# Changes to a nanobody designed against an EthD domain-containing protein

The target is an EthD domain-containing protein from Dothideomycetes.

Target sequence: MPVIYTVLYPKGSVFDADYYANKHMPMALDLLPESLLGYKVYSFPDDAPFAIQCDTEFVSDEAFAGWKDGEVGKKLLEDLKKFSTEAPVIMRRTQLASST

Starting nanobody, numbered sequentially rather than by an antibody scheme: QVQLVESGGGLVQAGGSLRLSCAVSGRTDDIYAAGWFRQAPGKEREFVATISWITDVILYADSVKGRFTISRDTAKNMVFLQMNSLKIEDTALYYCAVLLLRRGGRLLRPDGYDYWGQGTQVTVSS

Predicted complex (target, then binder):
Amino acid sequence: MPVIYTVLYPKGSVFDADYYANKHMPMALDLLPESLLGYKVYSFPDDAPFAIQCDTEFVSDEAFAGWKDGEVGKKLLEDLKKFSTEAPVIMRRTQLASST
Amino acid sequence: QVQLVESGGGLVQAGGSLRLSCAVSGRTDDIYAAGWFRQAPGKEREFVATISWITDVILYADSVKGRFTISRDTAKNMVFLQMNSLKIEDTALYYCAVLLLRRGGRLLRPDGYDYWGQGTQVTVSS
Repeated sequence: MPVIYTVLYPKGSVFDADYYANKHMPMALDLLPESLLGYKVYSFPDDAPFAIQCDTEFVSDEAFAGWKDGEVGKKLLEDLKKFSTEAPVIMRRTQLASST
Repeated sequence: QVQLVESGGGLVQAGGSLRLSCAVSGRTDDIYAAGWFRQAPGKEREFVATISWITDVILYADSVKGRFTISRDTAKNMVFLQMNSLKIEDTALYYCAVLLLRRGGRLLRPDGYDYWGQGTQVTVSS
């Protein structure tokens, strides 16, 4: 059953949202073709505590955990400095309720 | 609106090499990825290799890693597959295919690709 990991980038970083949405996240999807199912990127107003949220959908928790120590994890970590001066907070998300 | 013409197939002995070419024409400014698939008699079409025009990511099937190399010539809109250390199991009809629009998680699947060539036969003999 697919799982969601929410990625939040803090306010106050210099953040290149265009690079993130059009280069970084497409590259992540291409590099993880059997584990990352999709993503959605959101921005926030300037007075919010975070600048960017990305919801990432993985096939499993094991698929999420498995990429960090290999070549893909290194490439994505190195790419971080091209769009953000701050590291993100990453949280596994469980849906508790929905009206639709 | 995209045409694909493969070439370079033929008969080769095991351990030998072949280089496949794919000429891509028509509306090529929206290409996201181009790849190679193959189909042996009585089997389903299977993924071999792909290269993204947008991200430069390259992916290979496990069965060909280290032996096959995909590349492209941006100026000529060509895609190549260098096949080294060929095995009898590599015998198949090889297809070039392109994806014009990004589709999540489908780069490894034939049904993720929009346009296909006619195929070029590769036969590996002992």

All structures and outcomes here are computed predictions, plausible but unconfirmed by experiment.

1. The first mutant changes the binder's Ile54 to Arg in CDR2, where the isoleucine only grazes target Lys23. The swap is predicted to be helpful and is carried forward. Arg54 hydrogen-bonds to the backbone of target Asn22, probably because its long, polar side chain offers a donor that isoleucine lacks.

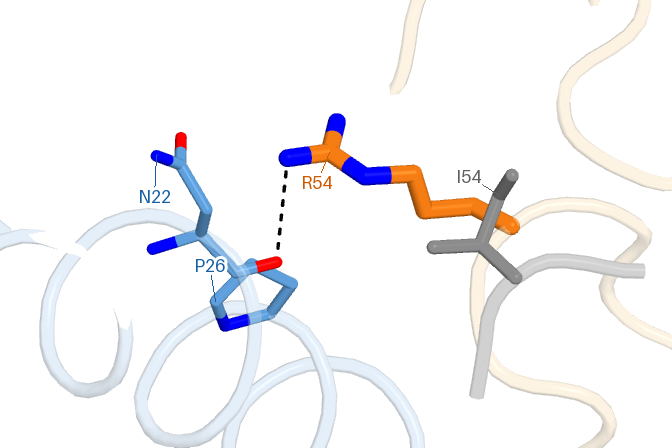
Ile54 to Arg beside target Asn22 and Pro26, with the old side chain gray, the new one orange and target residues blue. Dashes in these pictures mark polar contacts in a single prediction; the description keeps to bonds found in a majority of the models.

2. Val57 to Arg in CDR2 is paired with Leu108 to Trp in CDR3. The valine rests on the target's helical Asp30 and Leu31, and the leucine on its loop residues Pro33 and Glu34. The calculation strongly disfavors the pair against the best design so far, and it is dropped. No reliable binding geometry emerges; either larger side chain may crowd its site.

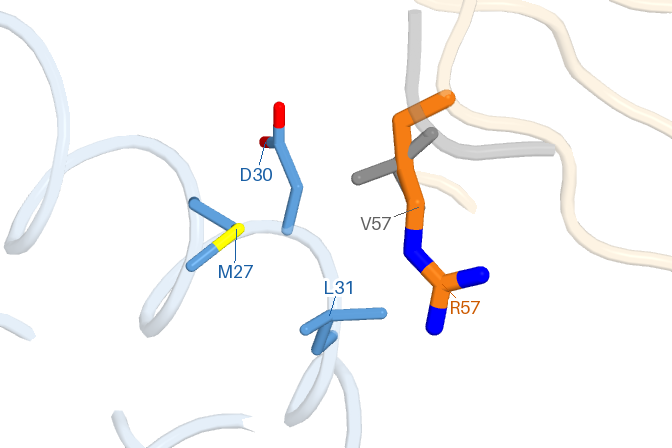
Val57 to Arg, overlaid on the earlier pose, with target Met27, Asp30 and Leu31.

3. Two CDR3 swaps come together, Gly105 to Phe and Leu108 to His. The glycine brushes target Pro33, Leu36 and Leu37, while the leucine lies against target Pro33 and Glu34. This mutant is predicted to be very damaging and is set aside. Its placement is uncertain, but the loop may need glycine's flexibility, leucine's nonpolar surface, or both.

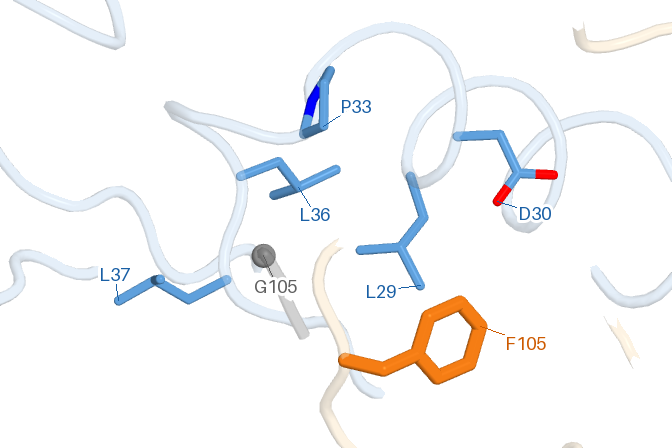
Gly105 to Phe, overlaid on the earlier pose, near target Pro33, Leu36 and Leu37.

4. Ser52 to Gly in CDR2 accompanies Arg102 to Lys in CDR3. The serine hydrogen-bonds to target Asp30. The arginine forms a salt bridge with that aspartate, lies against target Leu29 and hydrogen-bonds to its backbone. The mutant underperforms badly in silico and is discarded. It has no dependable pose, so one can only infer that keeping the positive charge does not make up for losing the hydroxyl and guanidinium groups together.

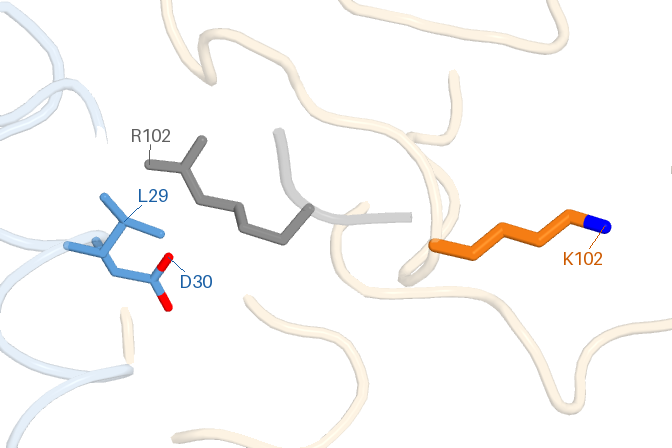
Arg102 to Lys, overlaid on the earlier pose, with target Leu29 and Asp30.

5. Arg102 to Trp, made alone, replaces the same binder contacts to target Leu29 and Asp30. It is predicted to be harmful, and the best design so far stands. Trp102 lies against target Leu29 and Tyr39, and binder Arg54 gains contact with target Pro26. The added packing apparently fails to repay the lost salt bridge and backbone hydrogen bond.

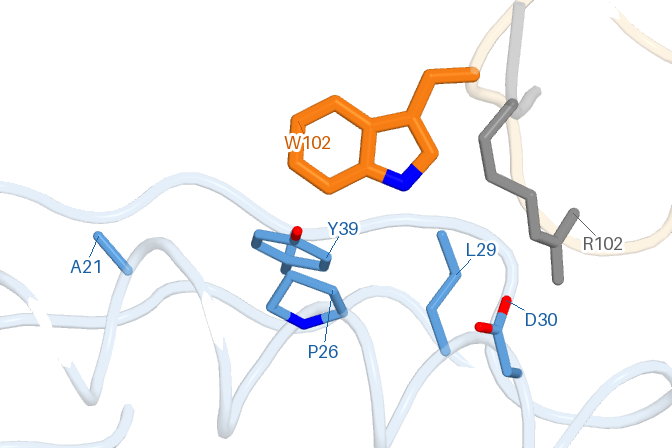
Arg102 to Trp among target Pro26, Leu29, Asp30 and Tyr39.

6. Within CDR2, Ser52 to Lys is combined with Leu59 to Val. The serine donates a hydrogen bond to target Asp30, and the leucine touches target Pro33. Predicted to be highly deleterious, the pair is not kept. The binder cannot be placed with confidence. Lysine may be too long for the serine's niche, or valine too short to reach the proline.

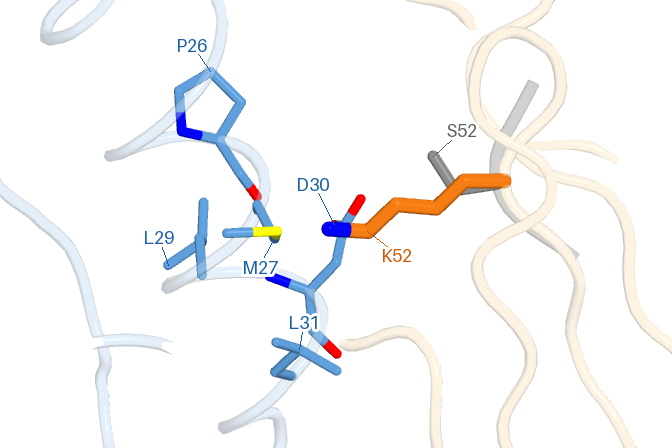
Ser52 to Lys, overlaid on the earlier pose, near target Met27, Asp30 and Leu31.

7. Arg102 to Trp now comes with Gly104 to Pro, also in CDR3. The arginine engages target Leu29 and Asp30, while the glycine only skims target Leu36 and Leu37. This mutant outperforms the best design so far in silico, and both swaps are carried forward. Trp102 rests on target Leu29 and Leu37, and Pro104 also meets Leu37, a strand residue. Binder Arg54 and Val57 gain contact with target Pro26 and Met27, respectively. Comparison with mutant 5 shows that proline makes the difference when tryptophan is present, perhaps by stiffening the loop and completing a nonpolar cluster. Proline alone is untested.

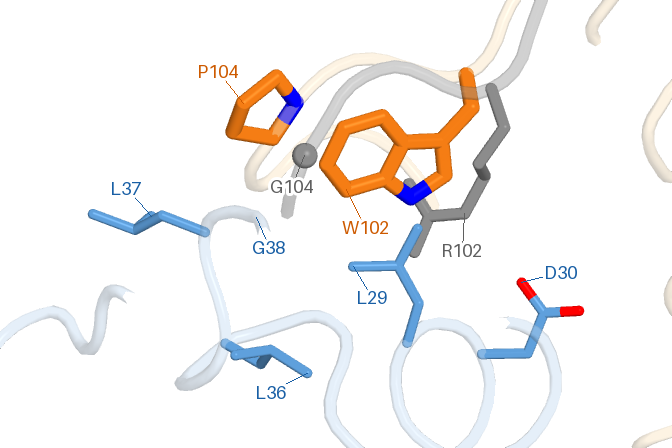
Arg102 to Trp and Gly104 to Pro with target Leu29, Asp30, Leu36 and Leu37.

8. Arg54 to Ile restores the starting residue in CDR2. At this stage the arginine lies on target Pro26 and forms a salt bridge with target Asp30. The reversal is strongly disfavored by the calculation, so arginine stays. No trustworthy pose results, although the starting design has one with isoleucine. Binder Arg54 has plausibly taken over the charge pairing once supplied by Arg102.

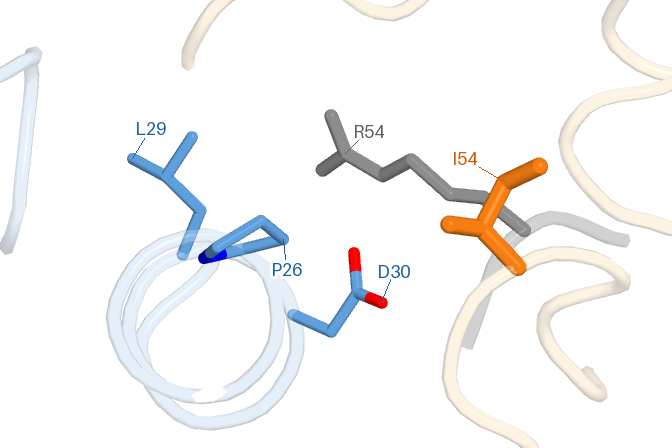
Arg54 to Ile with target Pro26, Leu29 and Asp30.

9. Val57 to Ala is joined by Trp102 to Glu. The binder's valine touches target Met27, Asp30 and Leu31, and its tryptophan covers target Leu29 and Leu37. The combination is predicted to be severely damaging and is dropped. Its binding geometry is unresolved. Both swaps remove nonpolar surface, and glutamate may also be repelled by target Asp30.

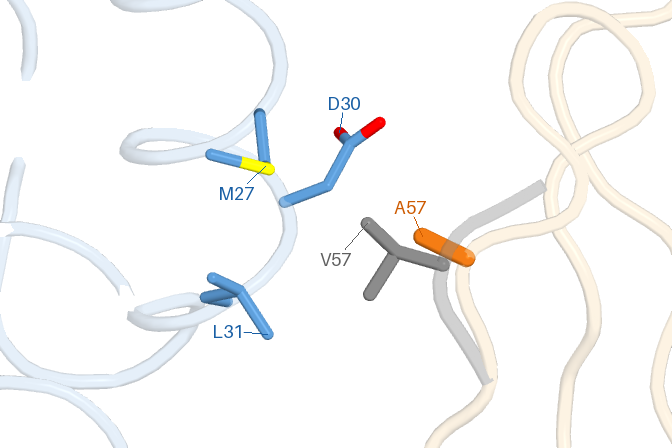
Val57 to Ala, overlaid on the earlier pose, with target Met27, Asp30 and Leu31.

10. Thr55 to Arg alters a CDR2 residue that sits against target Pro26, Met27 and Asp30 and hydrogen-bonds to the aspartate. The mutant underperforms in silico and is not adopted. The binder takes a different pose, with Arg55 hydrogen-bonding to the backbone of target Leu29, Leu32 and Leu36 and touching target Leu29 and Pro33. Arginine probably cannot fit threonine's place on the helix, and its new bonds seem not to offset the rearrangement.

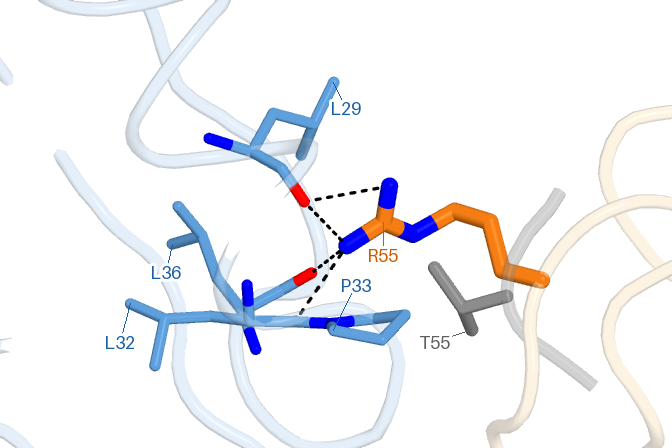
Thr55 to Arg, with the old binder overlaid on the new pose, beside target Leu29, Leu32, Pro33 and Leu36.

11. Val57 to Ser and Pro104 to Trp are made together. The valine contacts the target helix at Met27, Asp30 and Leu31, and the proline contacts target Leu37. The pair is predicted to be very harmful and is left behind. With no settled pose, the cause could be lost nonpolar contact in CDR2, a bulkier and less constrained CDR3, or both.

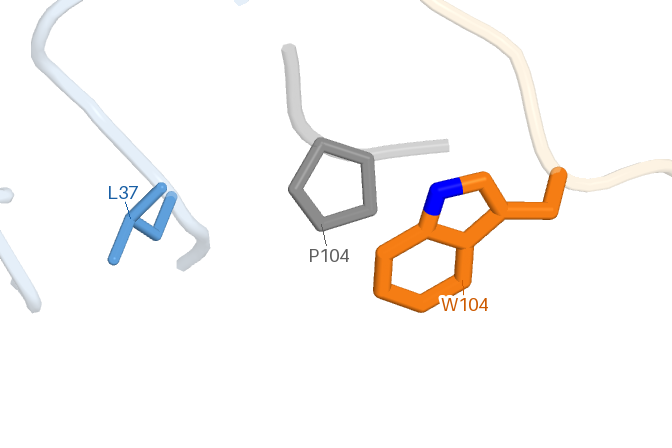
Pro104 to Trp, overlaid on the earlier pose, with target Leu37.

12. Thr55 to Trp comes with Trp102 to Leu. The threonine nestles against target Pro26, Met27 and Asp30, and the tryptophan against target Leu29 and Leu37. The calculation disfavors this mutant by a wide margin, and neither swap is retained. The model finds no convincing arrangement. An indole may be too large at binder position 55, while leucine may cover too little at 102.

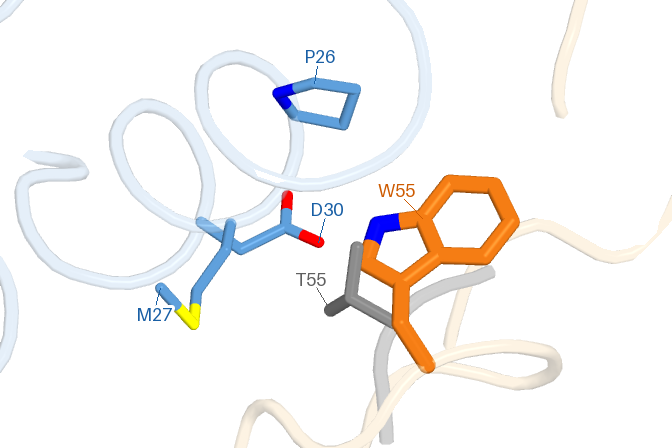
Thr55 to Trp, overlaid on the earlier pose, with target Pro26, Met27 and Asp30.

13. Thr55 to Ser is paired with Leu59 to Pro, both in CDR2. The threonine lies on the target helix and bonds to its Asp30, and the leucine meets target Pro33. The result is predicted to be strongly deleterious and is discarded. No reliable contacts can be read. Serine keeps the hydroxyl but loses a methyl group, and proline may distort the backbone, so either could be responsible.

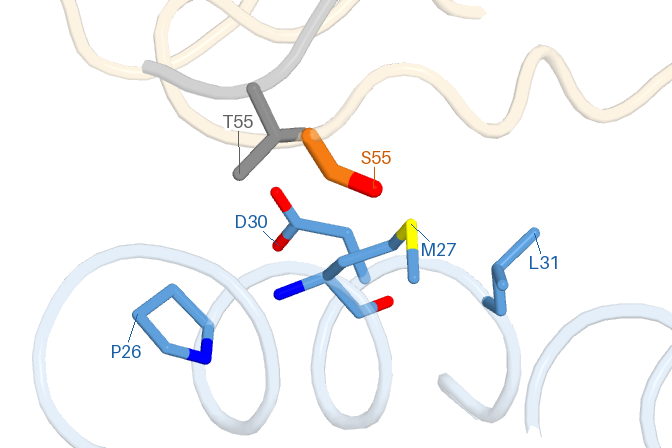
Thr55 to Ser, overlaid on the earlier pose, with target Pro26, Met27, Asp30 and Leu31.

14. Arg54 to Asn and Thr55 to Pro change neighboring binder residues that both touch target Pro26 and make polar bonds to target Asp30. In silico the mutant greatly underperforms the best design so far, which stands. Its position on the target is uncertain. Losing both the charge and the hydroxyl that face the aspartate is a likely cost, and proline may reshape the loop.

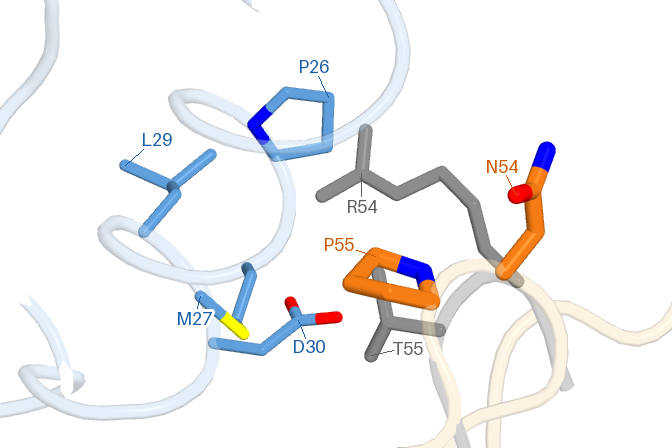
Arg54 to Asn and Thr55 to Pro, overlaid on the earlier pose, with target Pro26, Met27, Leu29 and Asp30.

15. Tyr32 to Ser changes a CDR1 residue that leans on target Asp30 and hydrogen-bonds to it. This swap is predicted to be highly damaging and is rejected. Ser32 makes no lasting target contact, and binder Arg54 loses its packing against target Pro26, although binder Gly105 gains a backbone hydrogen bond with target Pro33. Serine is presumably too short to deliver its hydroxyl to the aspartate.

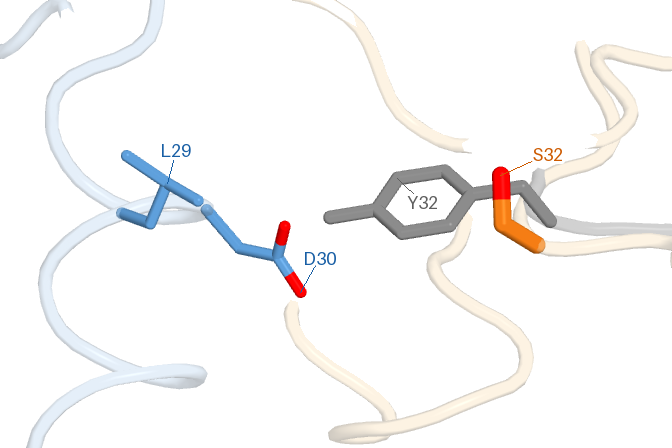
Tyr32 to Ser with target Leu29 and Asp30.

16. Tyr32 to Arg replaces the same binder ring and hydroxyl beside target Asp30. The calculation heavily disfavors it, and tyrosine remains. Arg32 forms a salt bridge with the aspartate, which binder Leu107 now also touches. However, binder Trp102 loses target Leu29, and binder Pro104 loses target Leu37. The new charge pair seems to come at the expense of CDR3's nonpolar fit.

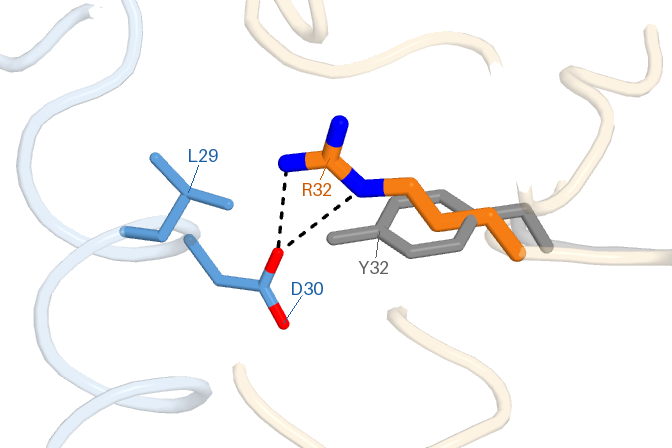
Tyr32 to Arg with target Leu29 and Asp30.

17. Leu108 to Glu alters the CDR3 residue lying against target Pro33 and Glu34. It is predicted to be very harmful and is not kept. No credible pose is found. A carboxylate would plausibly be repelled by target Glu34 and make a poor partner for the proline ring.

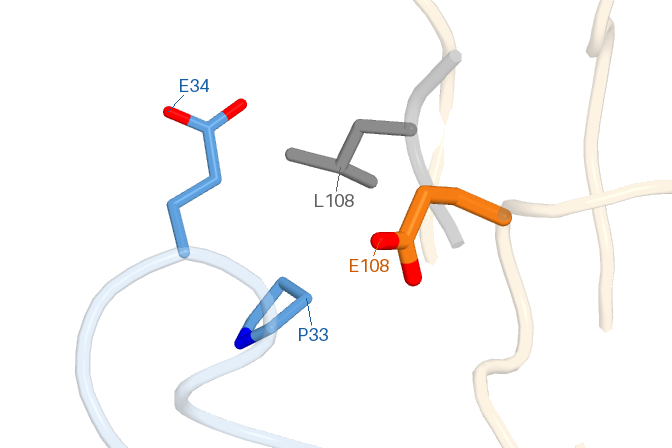
Leu108 to Glu with target Pro33 and Glu34.

18. Arg106 to Ala and Leu107 to Arg are combined in CDR3. The original arginine has no persistent target contact, while the leucine rests on target Pro33. The pair is predicted to be advantageous and is carried forward. Ala106 likewise makes no lasting contact, but Arg107 hydrogen-bonds to the backbone of target Asp30, and binder Gly105 gains a backbone-to-backbone hydrogen bond with target Pro33. Moving the arginine along by one position may bring a donor within reach of a carbonyl near the helix end, though neither swap is tested alone.

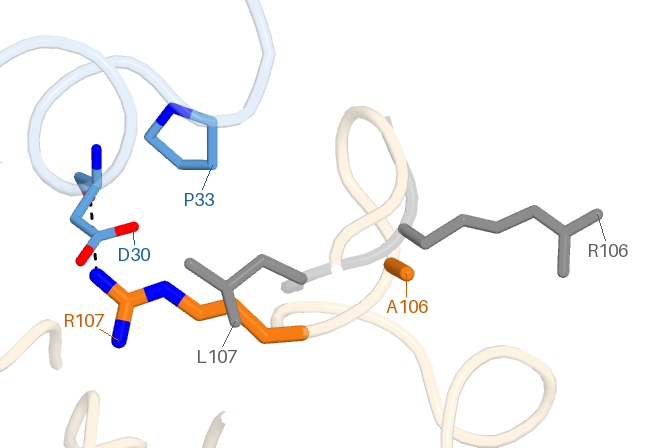
Arg106 to Ala and Leu107 to Arg with target Asp30 and Pro33.

The best design overall is mutant 18, which carries Ile54 to Arg, Arg102 to Trp, Gly104 to Pro, Arg106 to Ala and Leu107 to Arg. It far outperforms the starting nanobody in silico, and its interface is predicted with moderate confidence.

Final sequence: QVQLVESGGGLVQAGGSLRLSCAVSGRTDDIYAAGWFRQAPGKEREFVATISWRTDVILYADSVKGRFTISRDTAKNMVFLQMNSLKIEDTALYYCAVLLLWRPGARLRPDGYDYWGQGTQVTVSS

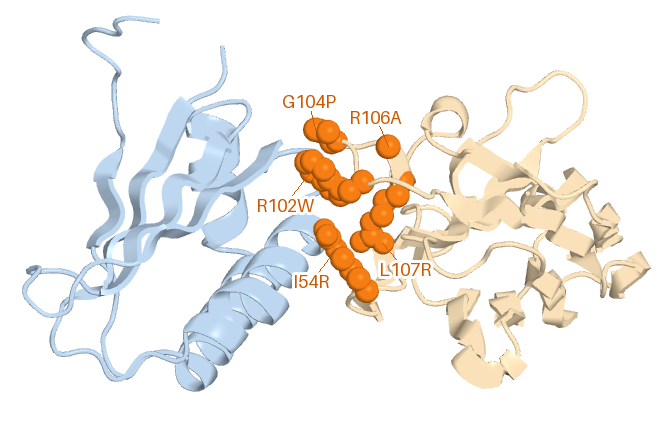
The whole final complex, with the target pale blue, the binder pale orange and side chains that differ from the start as orange spheres.

The predictions favor a binder that surrounds target Asp30 with hydrogen-bond donors and a positive charge. Binder Tyr32, Arg54 and Thr55 have the clearest support, each from single swaps. Position 32 appears to need a ring with a far-reaching hydroxyl, 54 a long cationic side chain, and 55 a compact donor that fits against the helix. Binder Ser52 and Arg107 also bond to the aspartate's side chain or backbone, though their value is seen only in paired swaps.

Around this polar center, the calculation favors nonpolar contact: binder Val57 against target Met27 and Leu31, binder Leu59 and Leu108 against target Pro33, and binder Trp102 with Pro104 over the patch formed by target Leu29 and Leu37. Binder Gly105 ties CDR3 to the target loop through its backbone.

The predictions argue against Trp102 without Pro104, an acidic residue at binder position 108, and bulk at 55. Paired swaps suggest, less firmly, avoiding acid at 102 and polar or charged residues at 57. A new salt bridge or hydrogen bond is not favored here when it displaces the packing around it.